Target, an autophagy-related protein: MAKSSFKMEHTLERRQAEASHIREKYPDRIPVIVERAEKSGVPEIDKKKYLVPADLTVGQFVYVVRKRIKLGPEKAIFIFVKNILPPTASMMSVIYEEYKDEDGFLYMTYSGENTFGF

Starting nanobody, numbered sequentially along its chain: QVQLAETGGGLVQPGGARTLSCAASESVLGKLDVGWYRQAPGKPRELVAEITRSGKTKYGDSLKGRFTISRDNAANTVNLQMNNLAPEDTALYYCNALRFTYMVYDAYWGQGTQVTVSS

Predicted starting complex, target first:
Amino acid sequence: MAKSSFKMEHTLERRQAEASHIREKYPDRIPVIVERAEKSGVPEIDKKKYLVPADLTVGQFVYVVRKRIKLGPEKAIFIFVKNILPPTASMMSVIYEEYKDEDGFLYMTYSGENTFGF
Amino acid sequence: QVQLAETGGGLVQPGGARTLSCAASESVLGKLDVGWYRQAPGKPRELVAEITRSGKTKYGDSLKGRFTISRDNAANTVNLQMNNLAPEDTALYYCNALRFTYMVYDAYWGQGTQVTVSS
């Protein structure tokens, strides 16, 4: 199973402390860890830690990630939560409540390939 | 990379005072929200005090009258003055600094400095 580098670099206790602290300080925001899928064919993101508005849609966040990795307009990007491609119209708060990790972060993985195609 | 370092811990007599200092490896603390936290063995982490980059302060519920947080921009430190210390104040004290810009955040934690109040 592929593991988050953020999870590999930090103990559960540290991750829980950070997520708890962030949620207390910014209760209207969703703490998100964004990482590149292995062998994805797209650039590495320069910043992996995000606080997104609760009512931001998944599609709007995909756009933010796309801009951050400076992906050319002709290249596709797909953002997954637990290997599922969430609906682009869903709010990040809804995705968070359904898929948040035990440490309190929402983990998202991006790829240039839709490995779970429709 | 911003590194945080706490100093000023040690052994203190009951009723005594201590000043803890949180320093950053770069001159950026003035642009960050900074907080002091403590944790005693077997107890949950507790907010002691925080100070925003604009200077607004907040204290843990039972600590306000004895503890004071302040920012020293010239020294690039955030200090915690602790007065009238009691054995229940024994804990590892550590600082945290936050940068939140647009949708991206960074959090920085120090390793902590031990304060031990003994009879």
């Amino acid at each position: 199973m592929a593991k988050s580098s953020f999870k590999m670099e930090h103990t559960l206790e540290r991750r829980q402390a950070e997520a708890s602290h962030i949620r207390e300080k910014y209760p209207d925001r969703i703490p998100v860890i964004v990482e590149r899928a292995e062998k994805s064919g797209v650039p590495e993101i320069d910043k992996k830690k995000y606080l997104v508005p609760a009512d931001l849609t998944v599609g709007q966040f995909v756009y933010v990630v796309r801009k951050r990795i400076k992906l050319g307009p002709e290249k596709a990007i797909f953002i997954f939560v637990k290997n599922i491609l969430p609906p682009t119209a869903s709010m990040m708060s809804v995705i968070y409540e359904e898929y948040k990790d035990e440490d309190g972060f929402l983990y998202m993985t991006y790829s240039g390939e839709n490995t779970f195609g429709f | 990379q911003v590194q945080l370092a706490e100093t000023g811990g040690g052994l203190v007599q009951p009723g005594g005072a201590r000043t803890l200092s949180c320093a950053a490896s770069e001159s950026v603390l003035g642009k960050l929200d900074v907080g002091w936290y403590r944790q005693a063995p077997g107890k949950p982490r507790e907010l002691v005090a925080e100070i925003t980059r604009s200077g607004k302060t907040k204290y843990g519920d039972s600590l306000k009258g004895r503890f004071t947080i302040s920012r020293d921009n010239a020294a690039n430190t955030v200090n915690l003055q602790m007065n009238n210390l009691a054995p229940e104040d024994t804990a590892l004290y550590y600082c945290n600094a936050l940068r939140f810009t647009y949708m991206v955040y960074d959090a920085y934690w120090g390793q902590g400095t031990q304060v031990t109040v003994s009879s």

All structures and binding effects below are computed predictions, not experimental measurements.

## Mutant 1

Problem: How does D33→R + Y105→L + D106→E affect the starting nanobody, our current lead?

Solution: Computed binding goes far down. In CDR1, D33 forms a salt bridge with target K25, whereas the positively charged arginine finds no stable partner. In CDR3, L105 keeps the backbone hydrogen bond to target K49 but loses tyrosine's bond to target E18. Position 106 only grazes the target either way.

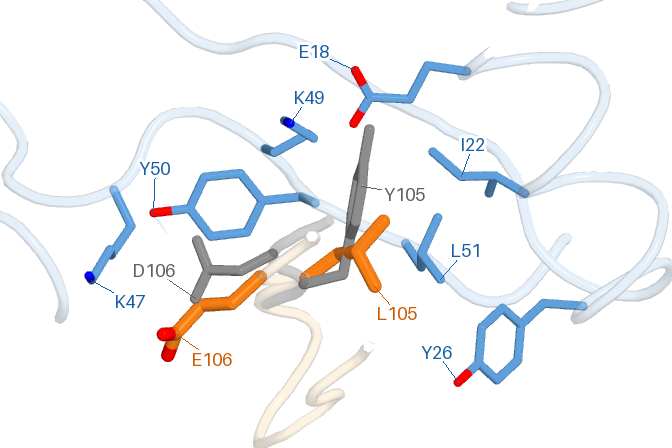
Y105→L + D106→E near target E18, K47 and K49, with old side chains gray, new ones orange and target residues blue. Throughout, dashed lines are the polar contacts of just the one model drawn; some don't hold up in repeat predictions, and the text doesn't count them.

## Mutant 2

Problem: What does L98→F + F100→S + Y105→M do to the starting design?

Solution: It is predicted to weaken binding. Binder F100 rests against target Y26, R29 and L51, while serine merely brushes L51. The new F98 reaches part of that surface, but M105 lacks the hydrogen bond to target E18, and binder D33 loses its salt bridge.

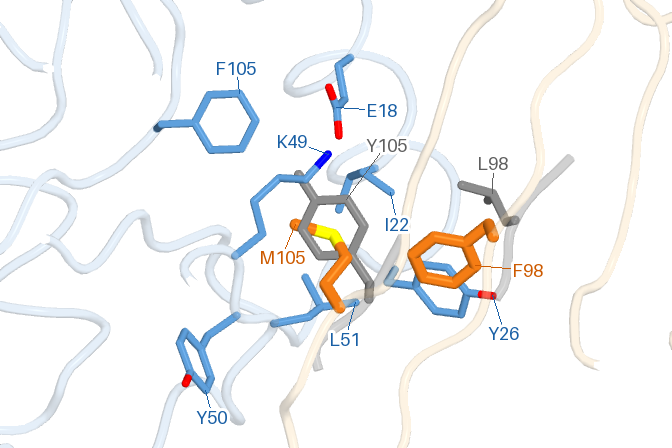
Y105→M + L98→F beside target E18, I22, Y26 and L51.

## Mutant 3

Problem: How does M103→I + V104→Q + Y105→F compare with the starting design?

Solution: It is a much poorer predicted binder. The backbone bonds to target K49 and L51 survive, and Q104 adds a hydrogen bond to target Y50. Binder F105, however, has no hydroxyl to offer target E18. That may contribute, though the contacts hardly explain so large a drop.

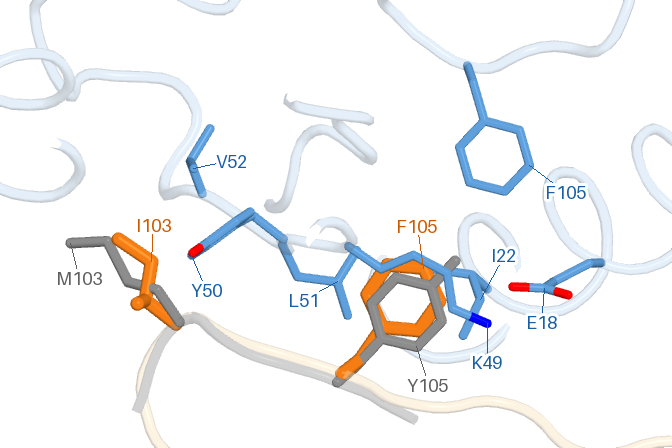
Y105→F + M103→I among target E18, K49, Y50 and V52.

## Mutant 4

Problem: What follows from N96→I + L98→I + A107→N in CDR3?

Solution: Computed binding goes up, and this mutant becomes the current lead. N107 keeps alanine's contact with target E18 and adds a hydrogen bond to target K49. I96 packs against target H21 instead of hydrogen bonding to it, and I98 leaves target H21 and I22 for Y26 while staying on K25. No single mutation can take the credit.

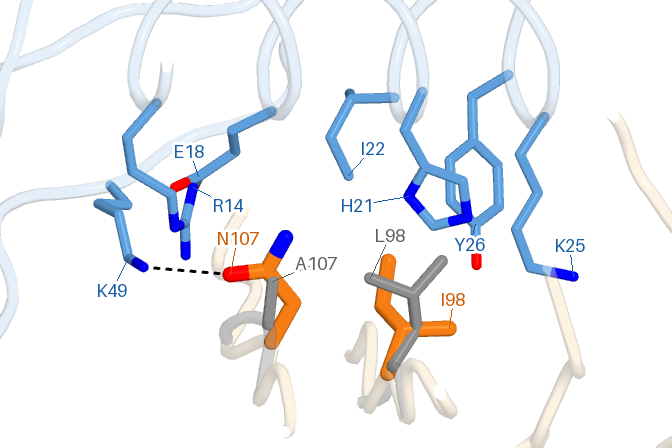
L98→I + A107→N with target E18, K25, Y26 and K49.

## Mutant 5

Problem: Building on mutant 4, what does M103→I + Y105→Q + D106→T do?

Solution: It is predicted to weaken binding greatly. In the current lead, M103 and Y105 pair with the backbone of a target strand and cover hydrophobic side chains, while D106 forms a salt bridge with target K47. The mutant cannot be placed reliably, so its contacts are unknown.

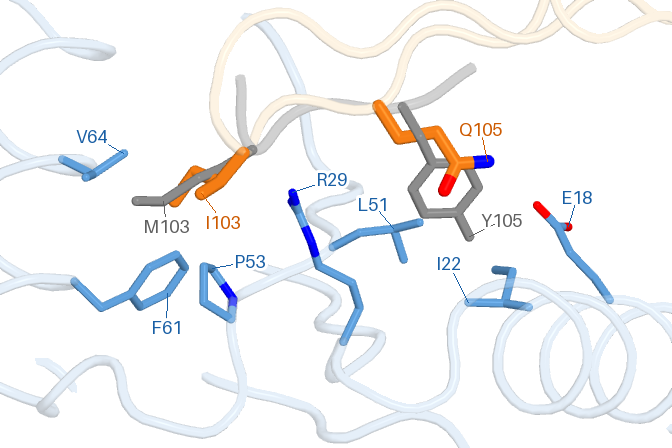
M103→I + Y105→Q with target I22, L51, P53 and V64.

## Mutant 6

Problem: How does the current lead respond to D33→Y + E50→D + V104→S?

Solution: Computed binding drops sharply. Binder D33 and E50, the latter in CDR2, both lose their salt bridges to target K25. Y33 hydrogen bonds to target H21, and S104 retains valine's contacts with target K47 and Y50. Leaving K25 without an acidic partner is a plausible cause.

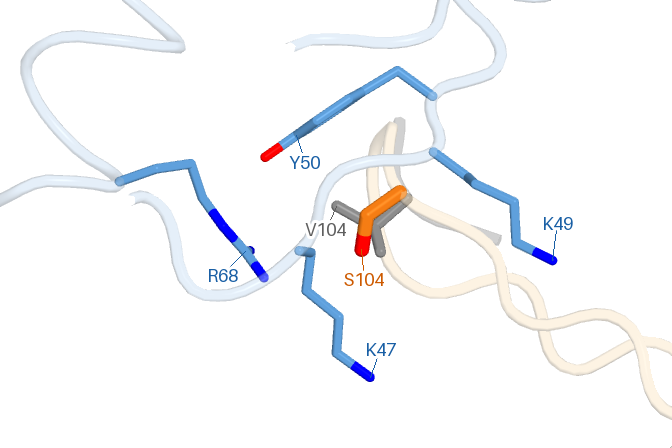
V104→S beside target K47, Y50 and R68.

## Mutant 7

Problem: Which way does E50→M + I96→Y + I98→F move computed binding?

Solution: It goes down. Uncharged M50 gives up the salt bridge to target K25, and F98 also leaves that lysine. Y96 hydrogen bonds to target H21, but the binder's framework residue Y37 loses its hold there. A new salt bridge from binder K58 to target E24 apparently does not compensate.

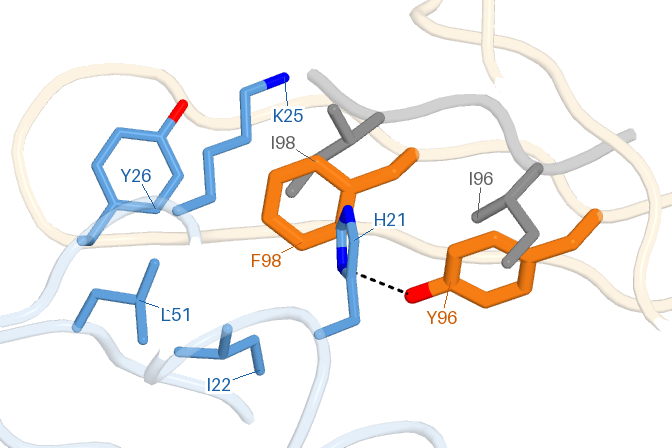
I98→F + I96→Y near target H21, I22, K25 and Y26.

## Mutant 8

Problem: What is the effect of D106→S alone?

Solution: Computed binding is essentially unchanged, and mutant 4 remains the current lead. Serine loses the salt bridge to target K47, while binder V104 picks up target R68. The bridge seems dispensable, as charge pairs exposed to water often are.

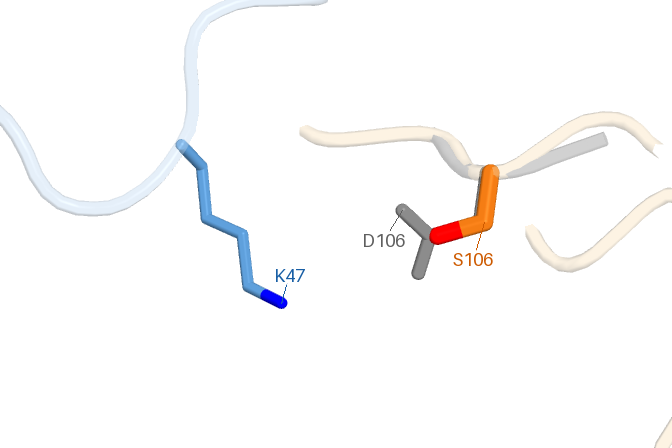
D106→S next to target K47.

## Mutant 9

Problem: What happens with D33→W alone?

Solution: The result is a far poorer predicted binder. Tryptophan lies against target H21 and K25 but cannot replace aspartate's salt bridge to the lysine. This isolated change suggests that a small acid suits the site better than a large ring.

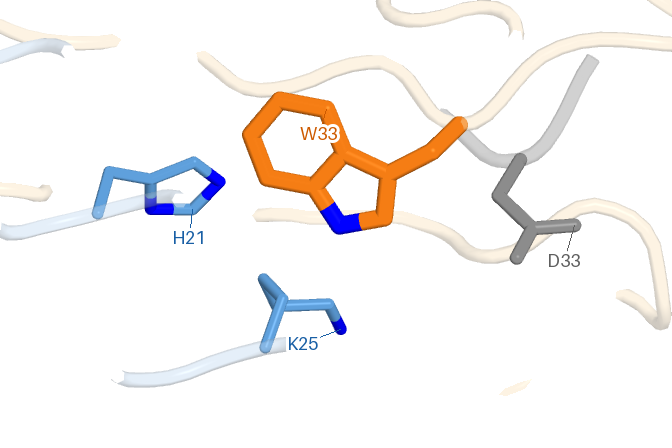
D33→W beside target H21 and K25.

## Mutant 10

Problem: How does D33→E + F100→Y + Y105→W fare?

Solution: Computed binding falls steeply. E33 preserves the salt bridge to target K25, and Y100 adds hydrogen bonds to target R29 and the L51 backbone. W105 trades the bond to target E18 for one to the target's Y50 backbone. These contacts do not explain the loss, although each new side chain is larger and may fit less comfortably.

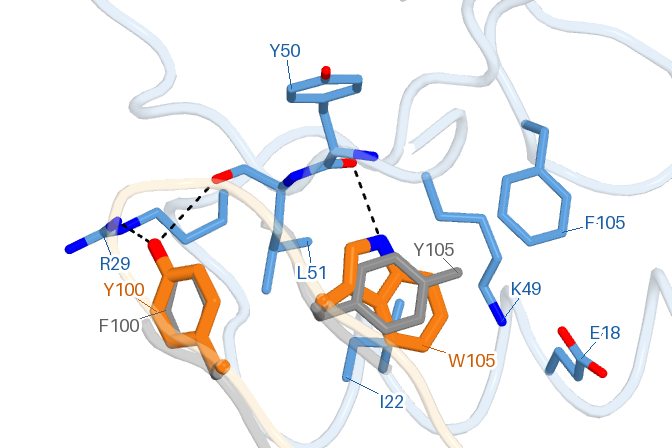
Y105→W + F100→Y among target E18, R29, Y50 and L51.

## Mutant 11

Problem: What does F100→G do by itself?

Solution: It is predicted to weaken binding. Glycine abandons phenylalanine's packing against target Y26, R29 and L51, and binder I96 slips off target H21. Position 100 probably needs a side chain to cover its patch, and glycine may also loosen the loop.

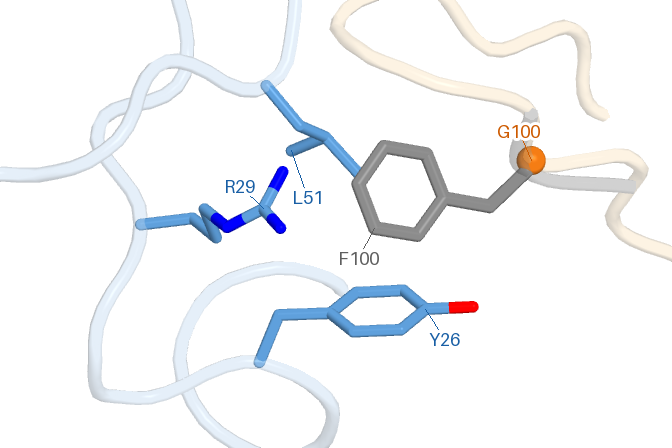
F100→G facing target Y26, R29 and L51.

## Mutant 12

Problem: How does F100→G + Y102→H + Y105→E compare with the current lead?

Solution: This is a much poorer predicted binder, and no dependable model of its complex emerges. In the current lead, Y102 only skims the target, whereas Y105 lies against target I22, Y50 and L51. A charge in that hydrophobic setting could compound the cost of glycine.

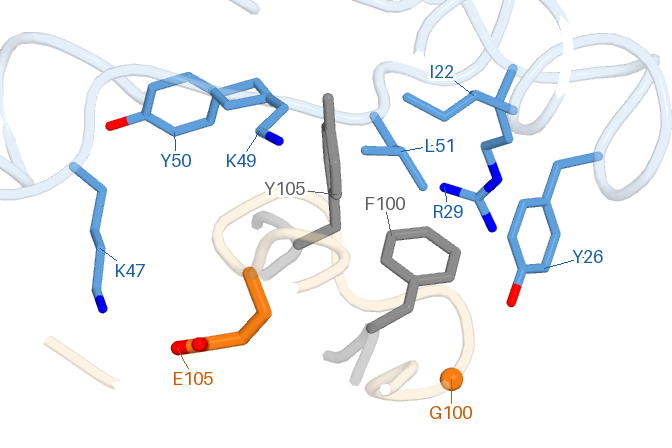
Y105→E + F100→G with target I22, Y26, Y50 and L51.

## Mutant 13

Problem: What comes of I98→F + F100→L + N107→E?

Solution: Computed binding stays about level, so the current lead stands. L100 still covers target Y26 and L51, and F98 exchanges target Y26 for H21. E107 loses the hydrogen bond to target K49 and sits near the similarly charged target E18, to which binder Y105 no longer bonds. Gains elsewhere, including binder M103 reaching target F61, may offset this.

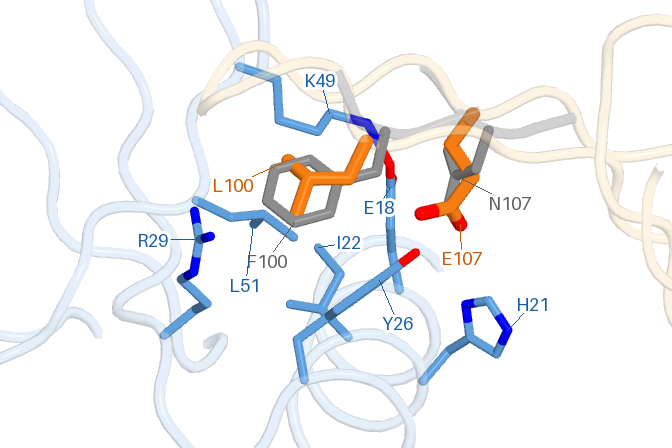
N107→E + F100→L near target E18, Y26, K49 and L51.

## Mutant 14

Problem: How does I96→T + F100→E + Y105→V change the prediction?

Solution: Computed binding goes down. T96 stays on target H21, and E100 forms a salt bridge with target R29 but leaves Y26. V105 keeps the backbone pairing without bonding to target E18. Losing the aromatic surfaces may outweigh the new charge pair.

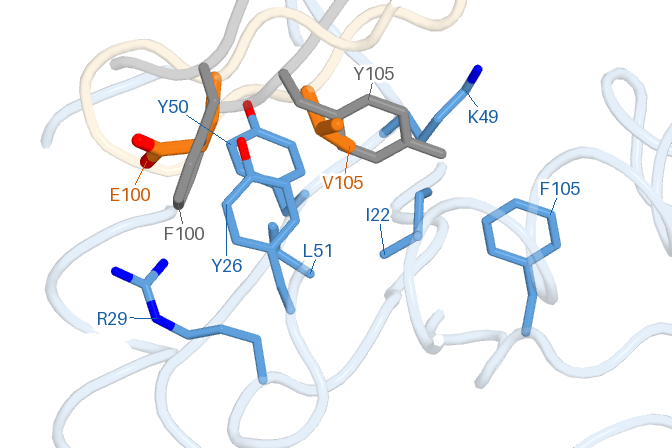
Y105→V + F100→E among target I22, Y26, R29 and L51.

## Mutant 15

Problem: What does M103→I do on its own?

Solution: Predicted binding hardly moves, and the mutation is not kept. Isoleucine preserves the backbone bond to target L51 and contact with V64, exchanging target P53 and L56 for Y50, V52 and F61. This tolerance suggests that the accompanying mutations drive the losses in mutants 3 and 5.

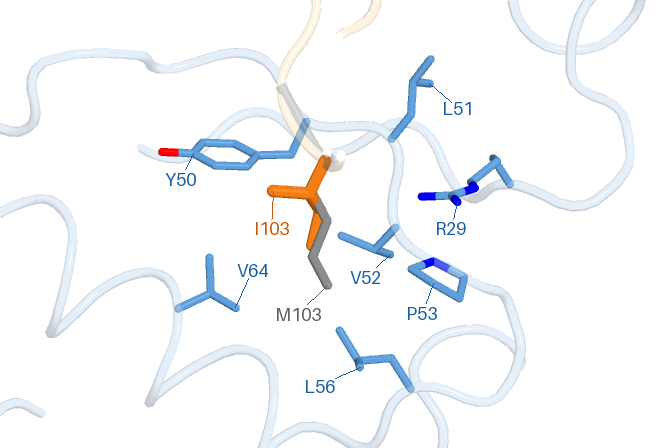
M103→I beside target Y50, L51, V52 and V64.

## Mutant 16

Problem: What is the effect of I98→V?

Solution: It is predicted to strengthen binding and is carried into the current lead. Although smaller, valine keeps target K25 and Y26 and also reaches I22, perhaps because it settles more easily against the helix. Binder V104 gains target R68, but that also occurs in mutants that do not improve.

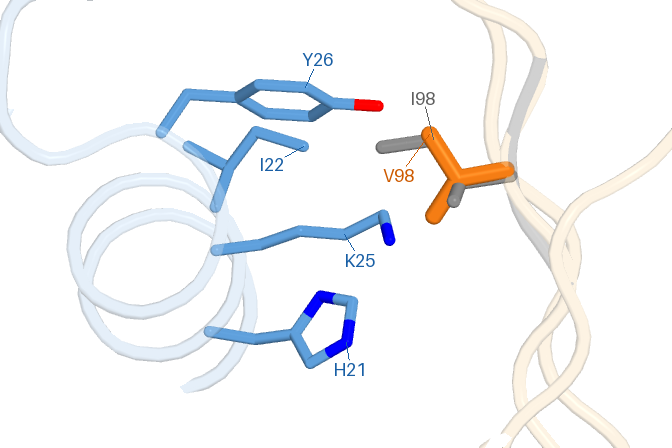
I98→V against target I22, K25 and Y26.

## Mutant 17

Problem: Starting from mutant 16, how does D33→N + M103→L + D106→E fare?

Solution: Computed binding goes far down. Neutral N33 loses the salt bridge to target K25, and binder V98 comes away from target K25 and Y26. L103 keeps its backbone bond to target L51, and E106 still pairs with target K47, making position 33 the likeliest cause.

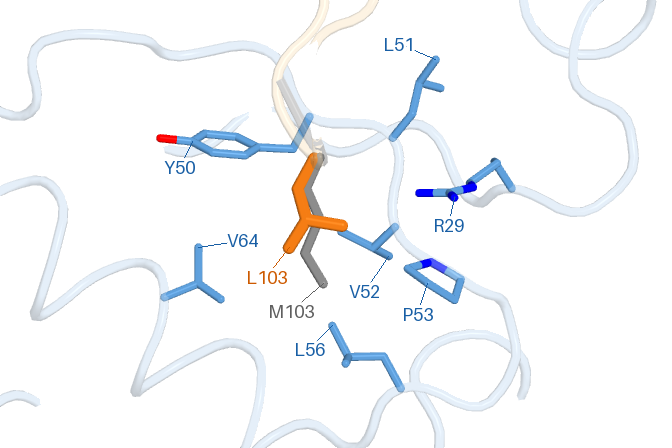
M103→L near target L51, P53, L56 and V64.

## Mutant 18

Problem: What does E50→D + I96→N + F100→L do to the current lead?

Solution: It gives a better predicted binder, which takes over as the current lead. D50 keeps the salt bridge to target K25, N96 restores a hydrogen bond to target H21, and L100 covers the same residues as phenylalanine. Binder D33 switches from target K25 to a hydrogen bond with Y26, and binder M103 gains target V52 and F61. The mutations' separate contributions are unresolved.

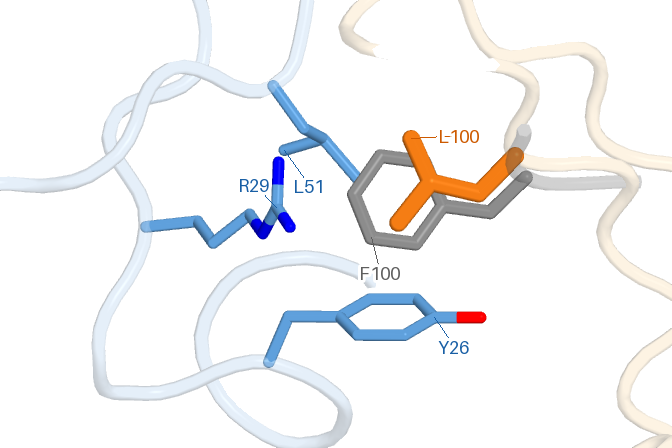
F100→L facing target Y26, R29 and L51.

## What the predictions favor

Mutant 18 is the best design overall and a far better predicted binder than the start, from which it differs by E50→D + L98→V + F100→L + A107→N.

Final sequence: QVQLAETGGGLVQPGGARTLSCAASESVLGKLDVGWYRQAPGKPRELVADITRSGKTKYGDSLKGRFTISRDNAANTVNLQMNNLAPEDTALYYCNAVRLTYMVYDNYWGQGTQVTVSS

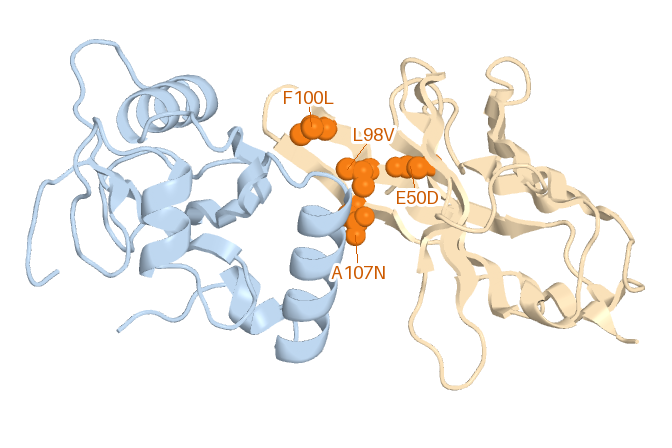
The whole final complex, with the target pale blue, the binder pale orange and side chains that differ from the start as orange spheres.

The predictions favor a CDR3 whose positions 103 and 105 pair with the target backbone at L51 and K49. Position 103 suits a hydrophobic side chain, methionine or isoleucine, near target V64. At 105, tyrosine combines packing with a hydrogen bond to target E18. Every mutant replacing it fares worse, although none changes it alone.

Around the target helix bearing H21 and K25, the favored binder has a compact valine at 98 and leucine or phenylalanine at 100 to cover target Y26 and L51. Acids at binder positions 33 and 50 give target K25 a charged partner, with D50 filling that role in the best design. Asparagines at 96 and 107 appear in improved binders without individual proof, and the charge at 106 looks optional.

The models argue against replacing binder D33 or Y105, stripping the side chain from position 100, or leaving target K25 without a nearby acid.